Client: My target is a nucleotidyltransferase domain protein from Bacteroidota. What is the site like?

Consultant: It is a helical surface with exposed leucine and tryptophan, bordered by charged and polar residues.

Client: Here is the target: MDRKQAIKLVKRYKKEISRLIKPTAVYLYGSYSRDEARDDSDIDVAVVINGREADWLSLSSQLWRAGWRVSSLIEPVLIDETRPSPLYDTVKRDGIAI

And the starting 81-residue minibinder: SSEEEIRRLAARMGPEERRLLRSILRKYYEMLAESRRRGGAGLESIVEVLQLVKADLEEMGFYLVAQAVQVMINAVRRIIQ

This is the structural model for those sequences.
Amino acid sequence: MDRKQAIKLVKRYKKEISRLIKPTAVYLYGSYSRDEARDDSDIDVAVVINGREADWLSLSSQLWRAGWRVSSLIEPVLIDETRPSPLYDTVKRDGIAI
Amino acid sequence: SSEEEIRRLAARMGPEERRLLRSILRKYYEMLAESRRRGGAGLESIVEVLQLVKADLEEMGFYLVAQAVQVMINAVRRIIQ
Repeated sequence: MDRKQAIKLVKRYKKEISRLIKPTAVYLYGSYSRDEARDDSDIDVAVVINGREADWLSLSSQLWRAGWRVSSLIEPVLIDETRPSPLYDTVKRDGIAI
Repeated sequence: SSEEEIRRLAARMGPEERRLLRSILRKYYEMLAESRRRGGAGLESIVEVLQLVKADLEEMGFYLVAQAVQVMINAVRRIIQ
């Protein structure tokens, strides 16, 4: 699939997860943001929140499972913006804000 | 072995099922690696997450992938015991 289709799926994903949390930002990153994606590439999604939730593992798994309702290619990662994160630095630099 | 059981199930899966399985296995091994770094802490929480994953897969009709997740649950329970 092309980048435009991946962005559409991430928009649907953002809507899907709104029932669970209110992220401060959502980014498409990885191969689709670098225009290096193949048809079977994962759709890497960064979900940014302000502060750590009480049960990080539970929340991360819920966001992960919510991806399946949109596409099996969705691979989310949960980021706490209040803590240092090399991944978040990369995502802010190179990701596509959704 | 658990790996052999999962490979047998995977051989019967379509492409979407195999993509889900790949994603689940990646997360499963990440959780196990984190638990090992913490001296075995959190294994019960891994089982709880996998049980929710299995229930979601069954509700979605992905029964072969759900069976693979049950193999993972059984494997973690053996570590706990």

Consultant: All structures and binding changes here are computed, with no laboratory measurement behind them. Every substitution is in the binder, and each variant is compared with the parent sequence, the best design so far.

Client: In helix 2, Glu16 grazes target Ser72, and Ile24 rests on target Trp64 and Trp68. Does p.Glu16His with p.Ile24Leu give better affinity?

Consultant: No, predicted affinity is about equal, so neither is kept. His16 hydrogen-bonds to target Ser72, and Leu24 meets both tryptophans, apparently an even trade.

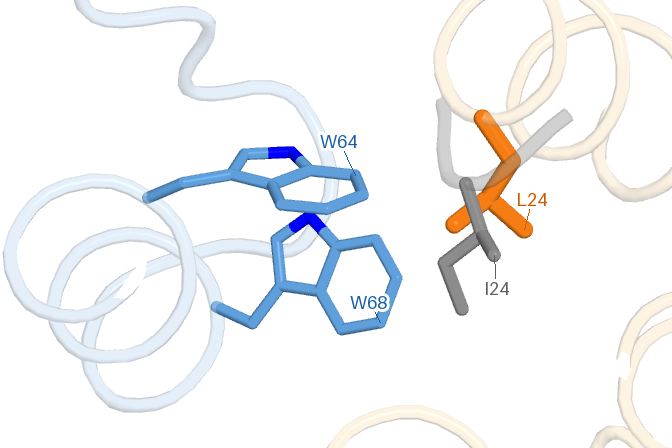
p.Ile24Leu beside target Trp64 and Trp68, with the old side chain gray, the new orange and target residues blue. These views use one predicted model apiece and draw its polar contacts as dashes; a bond that most other predictions lack is treated as absent in the text.

Client: Ser45 in helix 3 skims target Leu57. After p.Ser45Gly, does the binder attach better?

Consultant: No, it is modelled to attach about as before. Glycine also makes little contact, so there is probably little to lose. Serine stays.

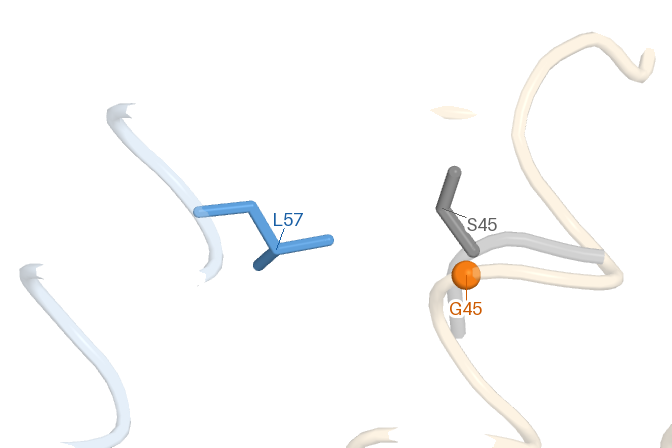
p.Ser45Gly beside target Leu57.

Client: Would p.Ser45Gln, at that same lightly touching position, hurt the grip?

Consultant: No, it is predicted to improve it. Glutamine's extra length probably lets it hydrogen-bond to target Asp55 while lying against target Leu57. It joins the parent sequence.

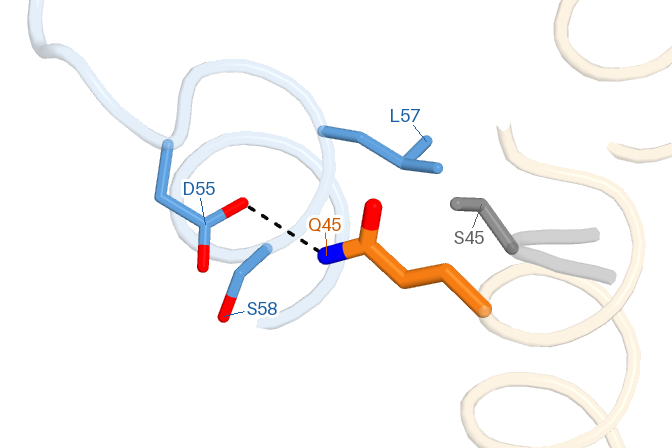
p.Ser45Gln with target Asp55, Leu57 and Ser58.

Client: In helix 3, Val49 touches target Ser61, and the binder's own Leu57 touches target Trp68. Does p.Val49Ile with p.Leu57Phe improve or worsen binding?

Consultant: It improves predicted binding, and both carry forward. Ile49 reaches target Leu57 as well as Ser61, Phe57 lies against target Trp68, and binder Leu52 gains contact with target Arg65. Larger hydrophobic groups may fill the interface better, though neither earns separate credit.

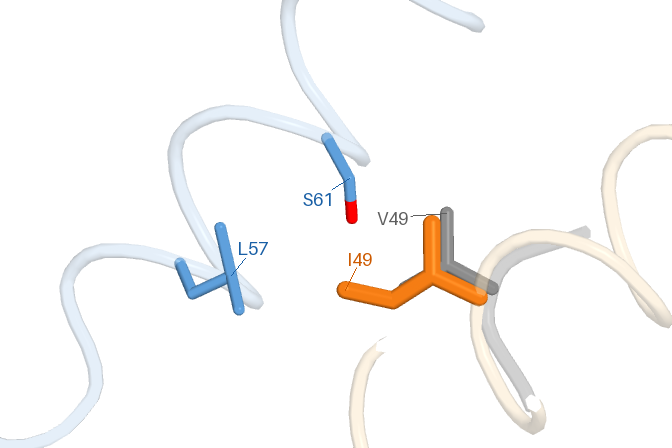
p.Val49Ile with target Leu57 and Ser61.

Client: On that helix, Ile46 brushes target Leu57, and Asp56 forms a salt bridge with target Arg65. Characterise p.Ile46Phe with p.Asp56Pro.

Consultant: Predicted binding is severely impaired, and no reliable bound arrangement emerges. Proline removes the charge and probably disrupts the helix, but phenylalanine may contribute. Both are dropped.

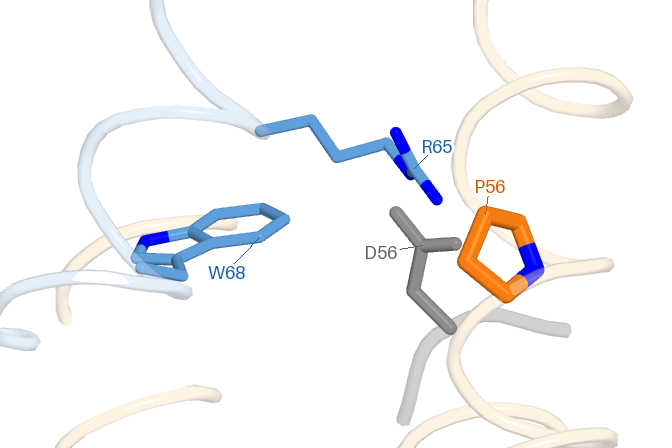
p.Asp56Pro near target Arg65 and Trp68.

Client: Arg22 in helix 2 pairs with target Asp42, and Phe57 contacts target Trp68. Your verdict on p.Arg22Tyr with p.Phe57Lys: tighter, looser or the same?

Consultant: Far looser in the prediction, which cannot place the binder with confidence. Losing a salt bridge, putting charge against tryptophan, or both could explain it. Neither is kept.

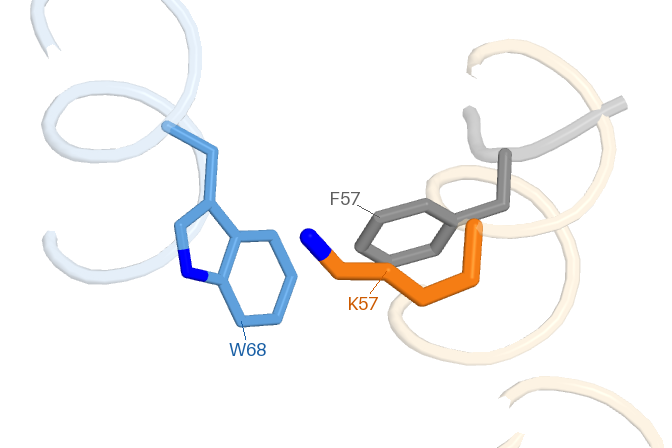
p.Phe57Lys beside target Trp68.

Client: Val53 in helix 3 nestles among target Trp64, Arg65 and Trp68. Does p.Val53Tyr give better affinity?

Consultant: No, computed affinity is much poorer. Tyrosine hydrogen-bonds to target Ser61 but loses Trp68, and binder Leu52 leaves target Arg65. The ring seems too large for this space, so valine stays.

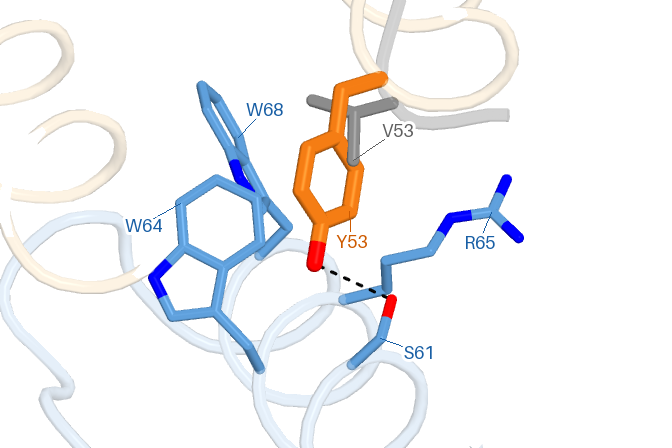
p.Val53Tyr among target Ser61, Trp64, Arg65 and Trp68.

Client: In helix 2, Arg19 leans on target Leu73, and Ile24 on target Trp64. Does the binder attach better after p.Arg19Lys with p.Ile24Tyr?

Consultant: No, it is expected to attach far less well, and both are dropped. Those contacts persist, and Lys19 adds bonds to target Asp42 and the Asp40 backbone. However, binder Arg22 loses target Asp42, and binder Leu52 and Val53 lose some packing, suggesting a disturbed fit.

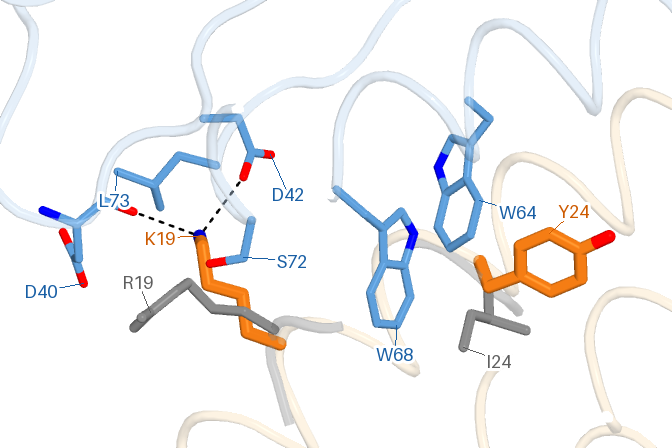
p.Arg19Lys and p.Ile24Tyr near target Asp40, Asp42, Trp64 and Leu73.

Client: Ile49 sits against target Leu57 and Ser61. Would p.Ile49Glu hurt the grip?

Consultant: Yes, it weakens modelled binding. Glutamate keeps those contacts, adds target Ser58 and hydrogen-bonds to Ser61, but partly burying a charge beside leucine probably costs more than that repays. Isoleucine stays.

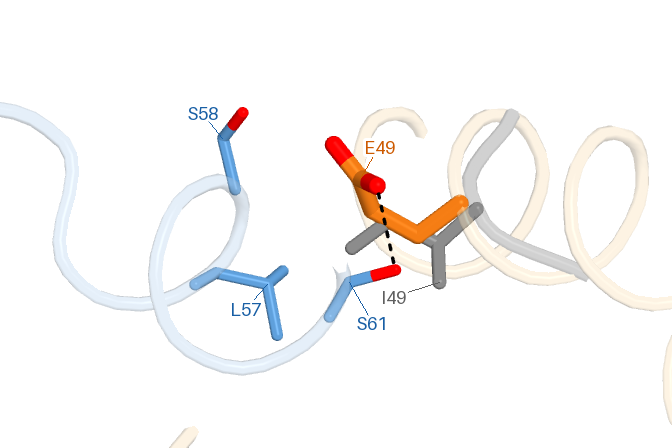
p.Ile49Glu with target Leu57, Ser58 and Ser61.

Client: In helix 2, Arg26 bridges target Asp42 and Glu75, while Lys27 lies on target Trp64. Does p.Arg26Lys with p.Lys27Leu improve or worsen binding?

Consultant: It greatly improves predicted binding, and both enter the parent sequence. Lys26 keeps the bridge to target Glu75 and touches Trp64, while Leu27 covers target Ser61 and Trp64. Binder Arg22 also gains target Glu75, and binder Ser23 trades its bond to Glu75 for contact with both tryptophans. Leucine plausibly suits the aromatic surface better than lysine, but the two substitutions cannot be separated.

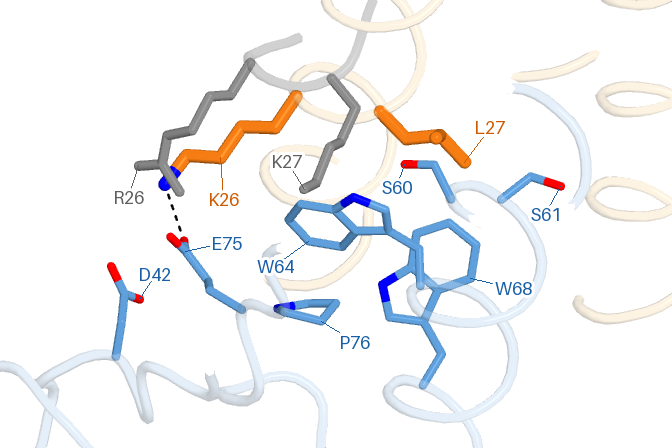
p.Arg26Lys and p.Lys27Leu near target Asp42, Ser61, Trp64 and Glu75.

Client: Ile24 now contacts target Trp68, and Gly42, in a binder loop, grazes target Leu57. Characterise p.Ile24Tyr with p.Gly42Leu.

Consultant: Predicted binding is essentially unchanged, so neither is kept. Tyr24 meets target Trp68 and Leu42 meets target Leu57, while some contacts elsewhere disappear. Tyr24 thus appears tolerable here, so its earlier showing may reflect Lys19 or the different parent sequence.

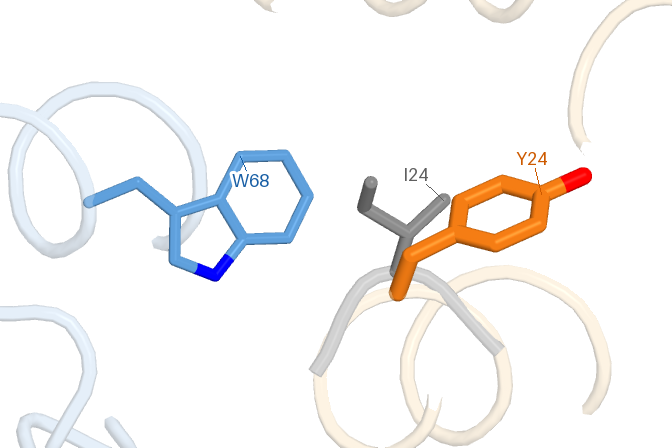
p.Ile24Tyr beside target Trp68.

Client: Tyr29 in helix 2 has no lasting target contact, and Leu52 in helix 3 touches target Arg65. Is p.Tyr29Arg with p.Leu52Glu tighter, looser or the same?

Consultant: About the same, as modelled. Arg29 stays unengaged, and Glu52 replaces packing with a salt bridge to target Arg65, perhaps of similar worth. The parent sequence stands.

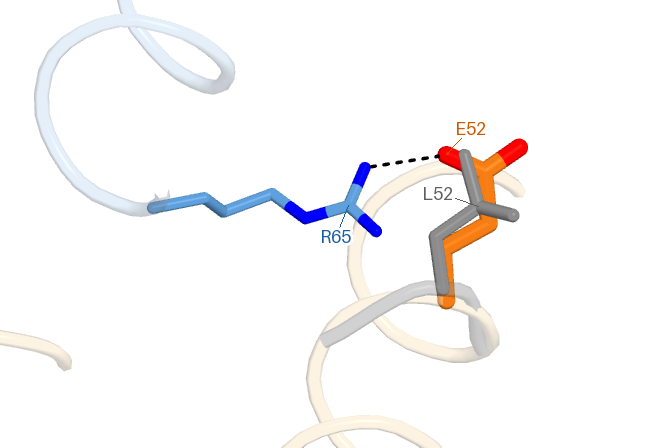
p.Leu52Glu beside target Arg65.

Client: In helix 2, Glu16 now hydrogen-bonds to target Ser72, and Glu34 pairs with target Arg52 and touches Leu57. Does p.Glu16Lys with p.Glu34Met give better affinity?

Consultant: No, expected affinity is about equal. Lys16 hardly reaches target Ser72, and Met34 rests on target Trp56 and Leu57. Hydrophobic contact may offset the lost polar bonds. Neither carries forward.

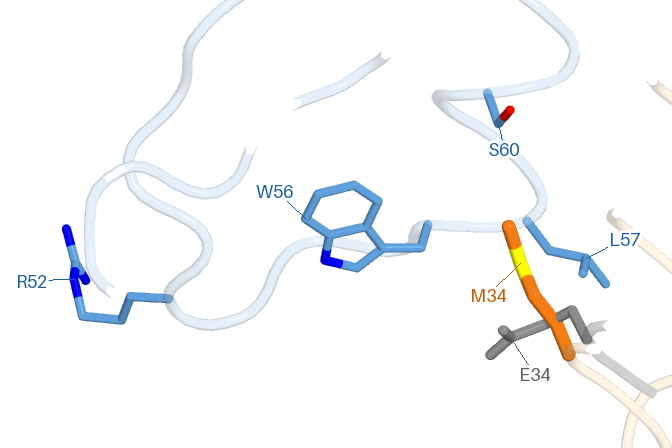
p.Glu34Met near target Arg52, Trp56 and Leu57.

Client: Arg38 in helix 2 touches target Leu57 near the likewise positive target Arg52, and Asp56 pairs with target Arg65. Does the binder attach better after p.Arg38Phe with p.Asp56Glu?

Consultant: No, about as before in the prediction, so neither is kept. Phe38 only skims target Arg52, and Glu56 preserves the bridge. Lost packing may cancel any relief from repulsion.

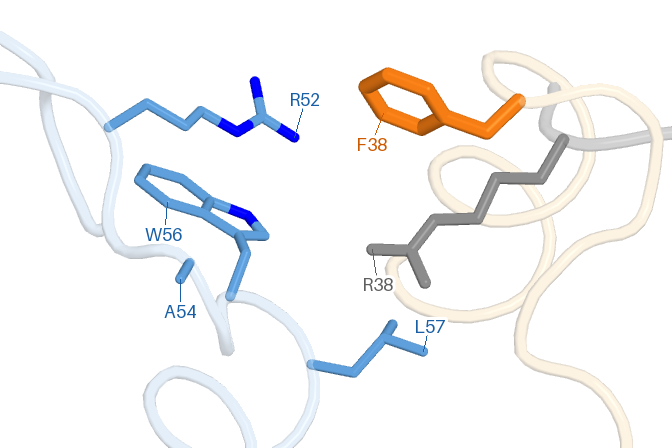
p.Arg38Phe near target Arg52 and Leu57.

Client: Ser23 in helix 2 lies against target Trp64 and Trp68. Would p.Ser23Lys hurt the grip?

Consultant: No, binding is predicted to hold steady. Lysine bridges target Asp42 and Glu75 and touches target Trp64, Leu73 and Ile74. The contacts do not explain the lack of gain. Serine stays.

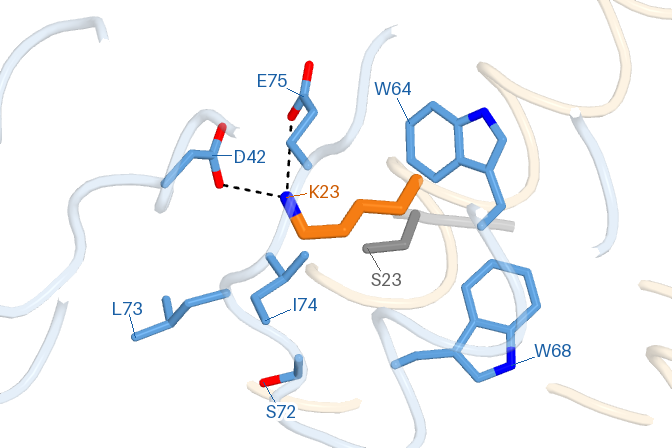
p.Ser23Lys among target Asp42, Trp64, Leu73 and Glu75.

Client: With Ser23 on those tryptophans and Glu34 on target Arg52 and Leu57, does p.Ser23Val with p.Glu34Val improve or worsen binding?

Consultant: It worsens computed binding, and both are dropped. The valines keep the packing, but the bridge to target Arg52 goes and binder Leu20 leaves target Trp68. Valine's modest helix propensity could also matter at either position.

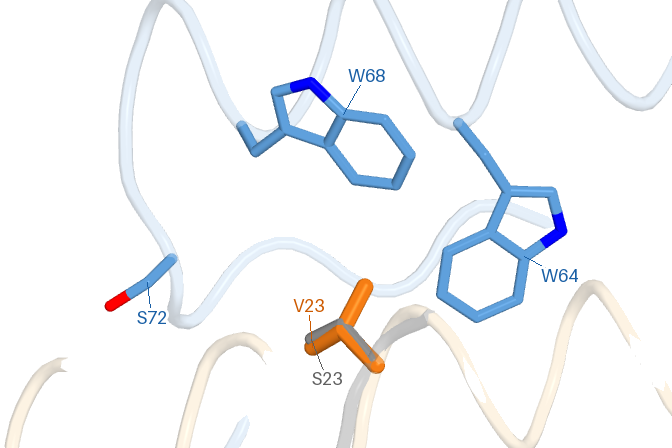
p.Ser23Val near target Trp64, Trp68 and Ser72.

Client: Characterise p.Ser23Tyr alone, replacing that same serine beside the tryptophans.

Consultant: Modelled binding is strongly impaired, so serine remains. Tyrosine makes extensive contact and hydrogen-bonds to target Asp42 and the Leu73 backbone, yet binder Glu30 loses its bond to target Trp64. A rigid ring may crowd a space that flexible lysine can adapt to.

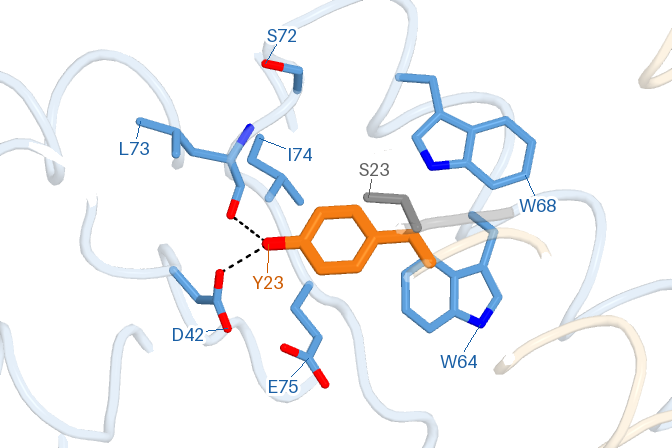
p.Ser23Tyr among target Asp42, Trp64, Trp68 and Leu73.

Client: Ile24 touches target Trp68, and Asp56 bridges target Arg65. Your verdict on p.Ile24Val with p.Asp56Glu?

Consultant: About the same predicted binding. Both keep their partners, probably because the chemistry changes little, although binder Leu52 loses target Arg65. Neither is adopted.

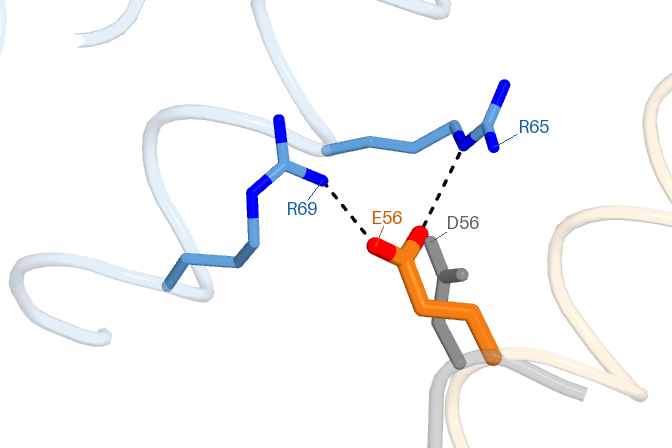
p.Asp56Glu near target Arg65 and Arg69.

Client: Which design is best overall?

Consultant: The one carrying p.Arg26Lys, p.Lys27Leu, p.Ser45Gln, p.Val49Ile and p.Leu57Phe. Its interface is confidently modelled, and its predicted binding far exceeds the start's.

Its sequence is: SSEEEIRRLAARMGPEERRLLRSILKLYYEMLAESRRRGGAGLEQIVEILQLVKADFEEMGFYLVAQAVQVMINAVRRIIQ

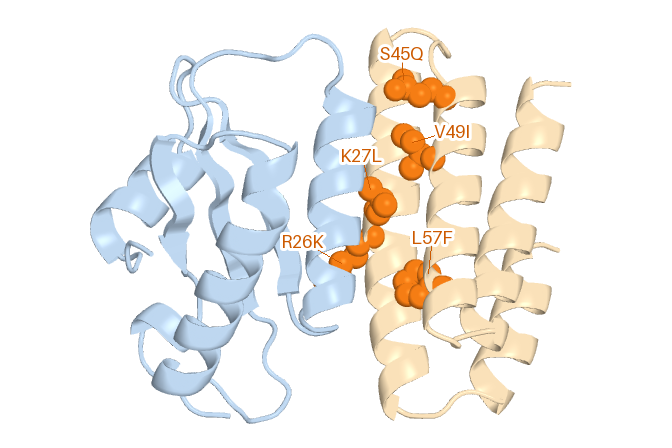
The final complex, target pale blue and binder pale orange, with side chains that differ from the start as orange spheres.

Client: What does this target want from a binder?

Consultant: The predictions favor two helices laying hydrophobic side chains over target Leu57, Ser61, Trp64 and Trp68, here binder Leu20, Ile24, Leu27, Ile49, Phe57 and a compact Val53. Around these, they favor complementary polar groups: positive binder residues 22 and 26 by target Asp42 and Glu75, an acid at 56 facing target Arg65, and glutamine at 45 reaching target Asp55.

They disfavor tyrosine at binder positions 23 and 53, and glutamate at 49. Proline at 56, lysine at 19 or 57, tyrosine at 22 and valine at 23 or 34 are suspect, though seen only in paired substitutions. Extra hydrogen bonds or salt bridges often bring no predicted gain, and seem worthwhile only when the hydrophobic fit survives.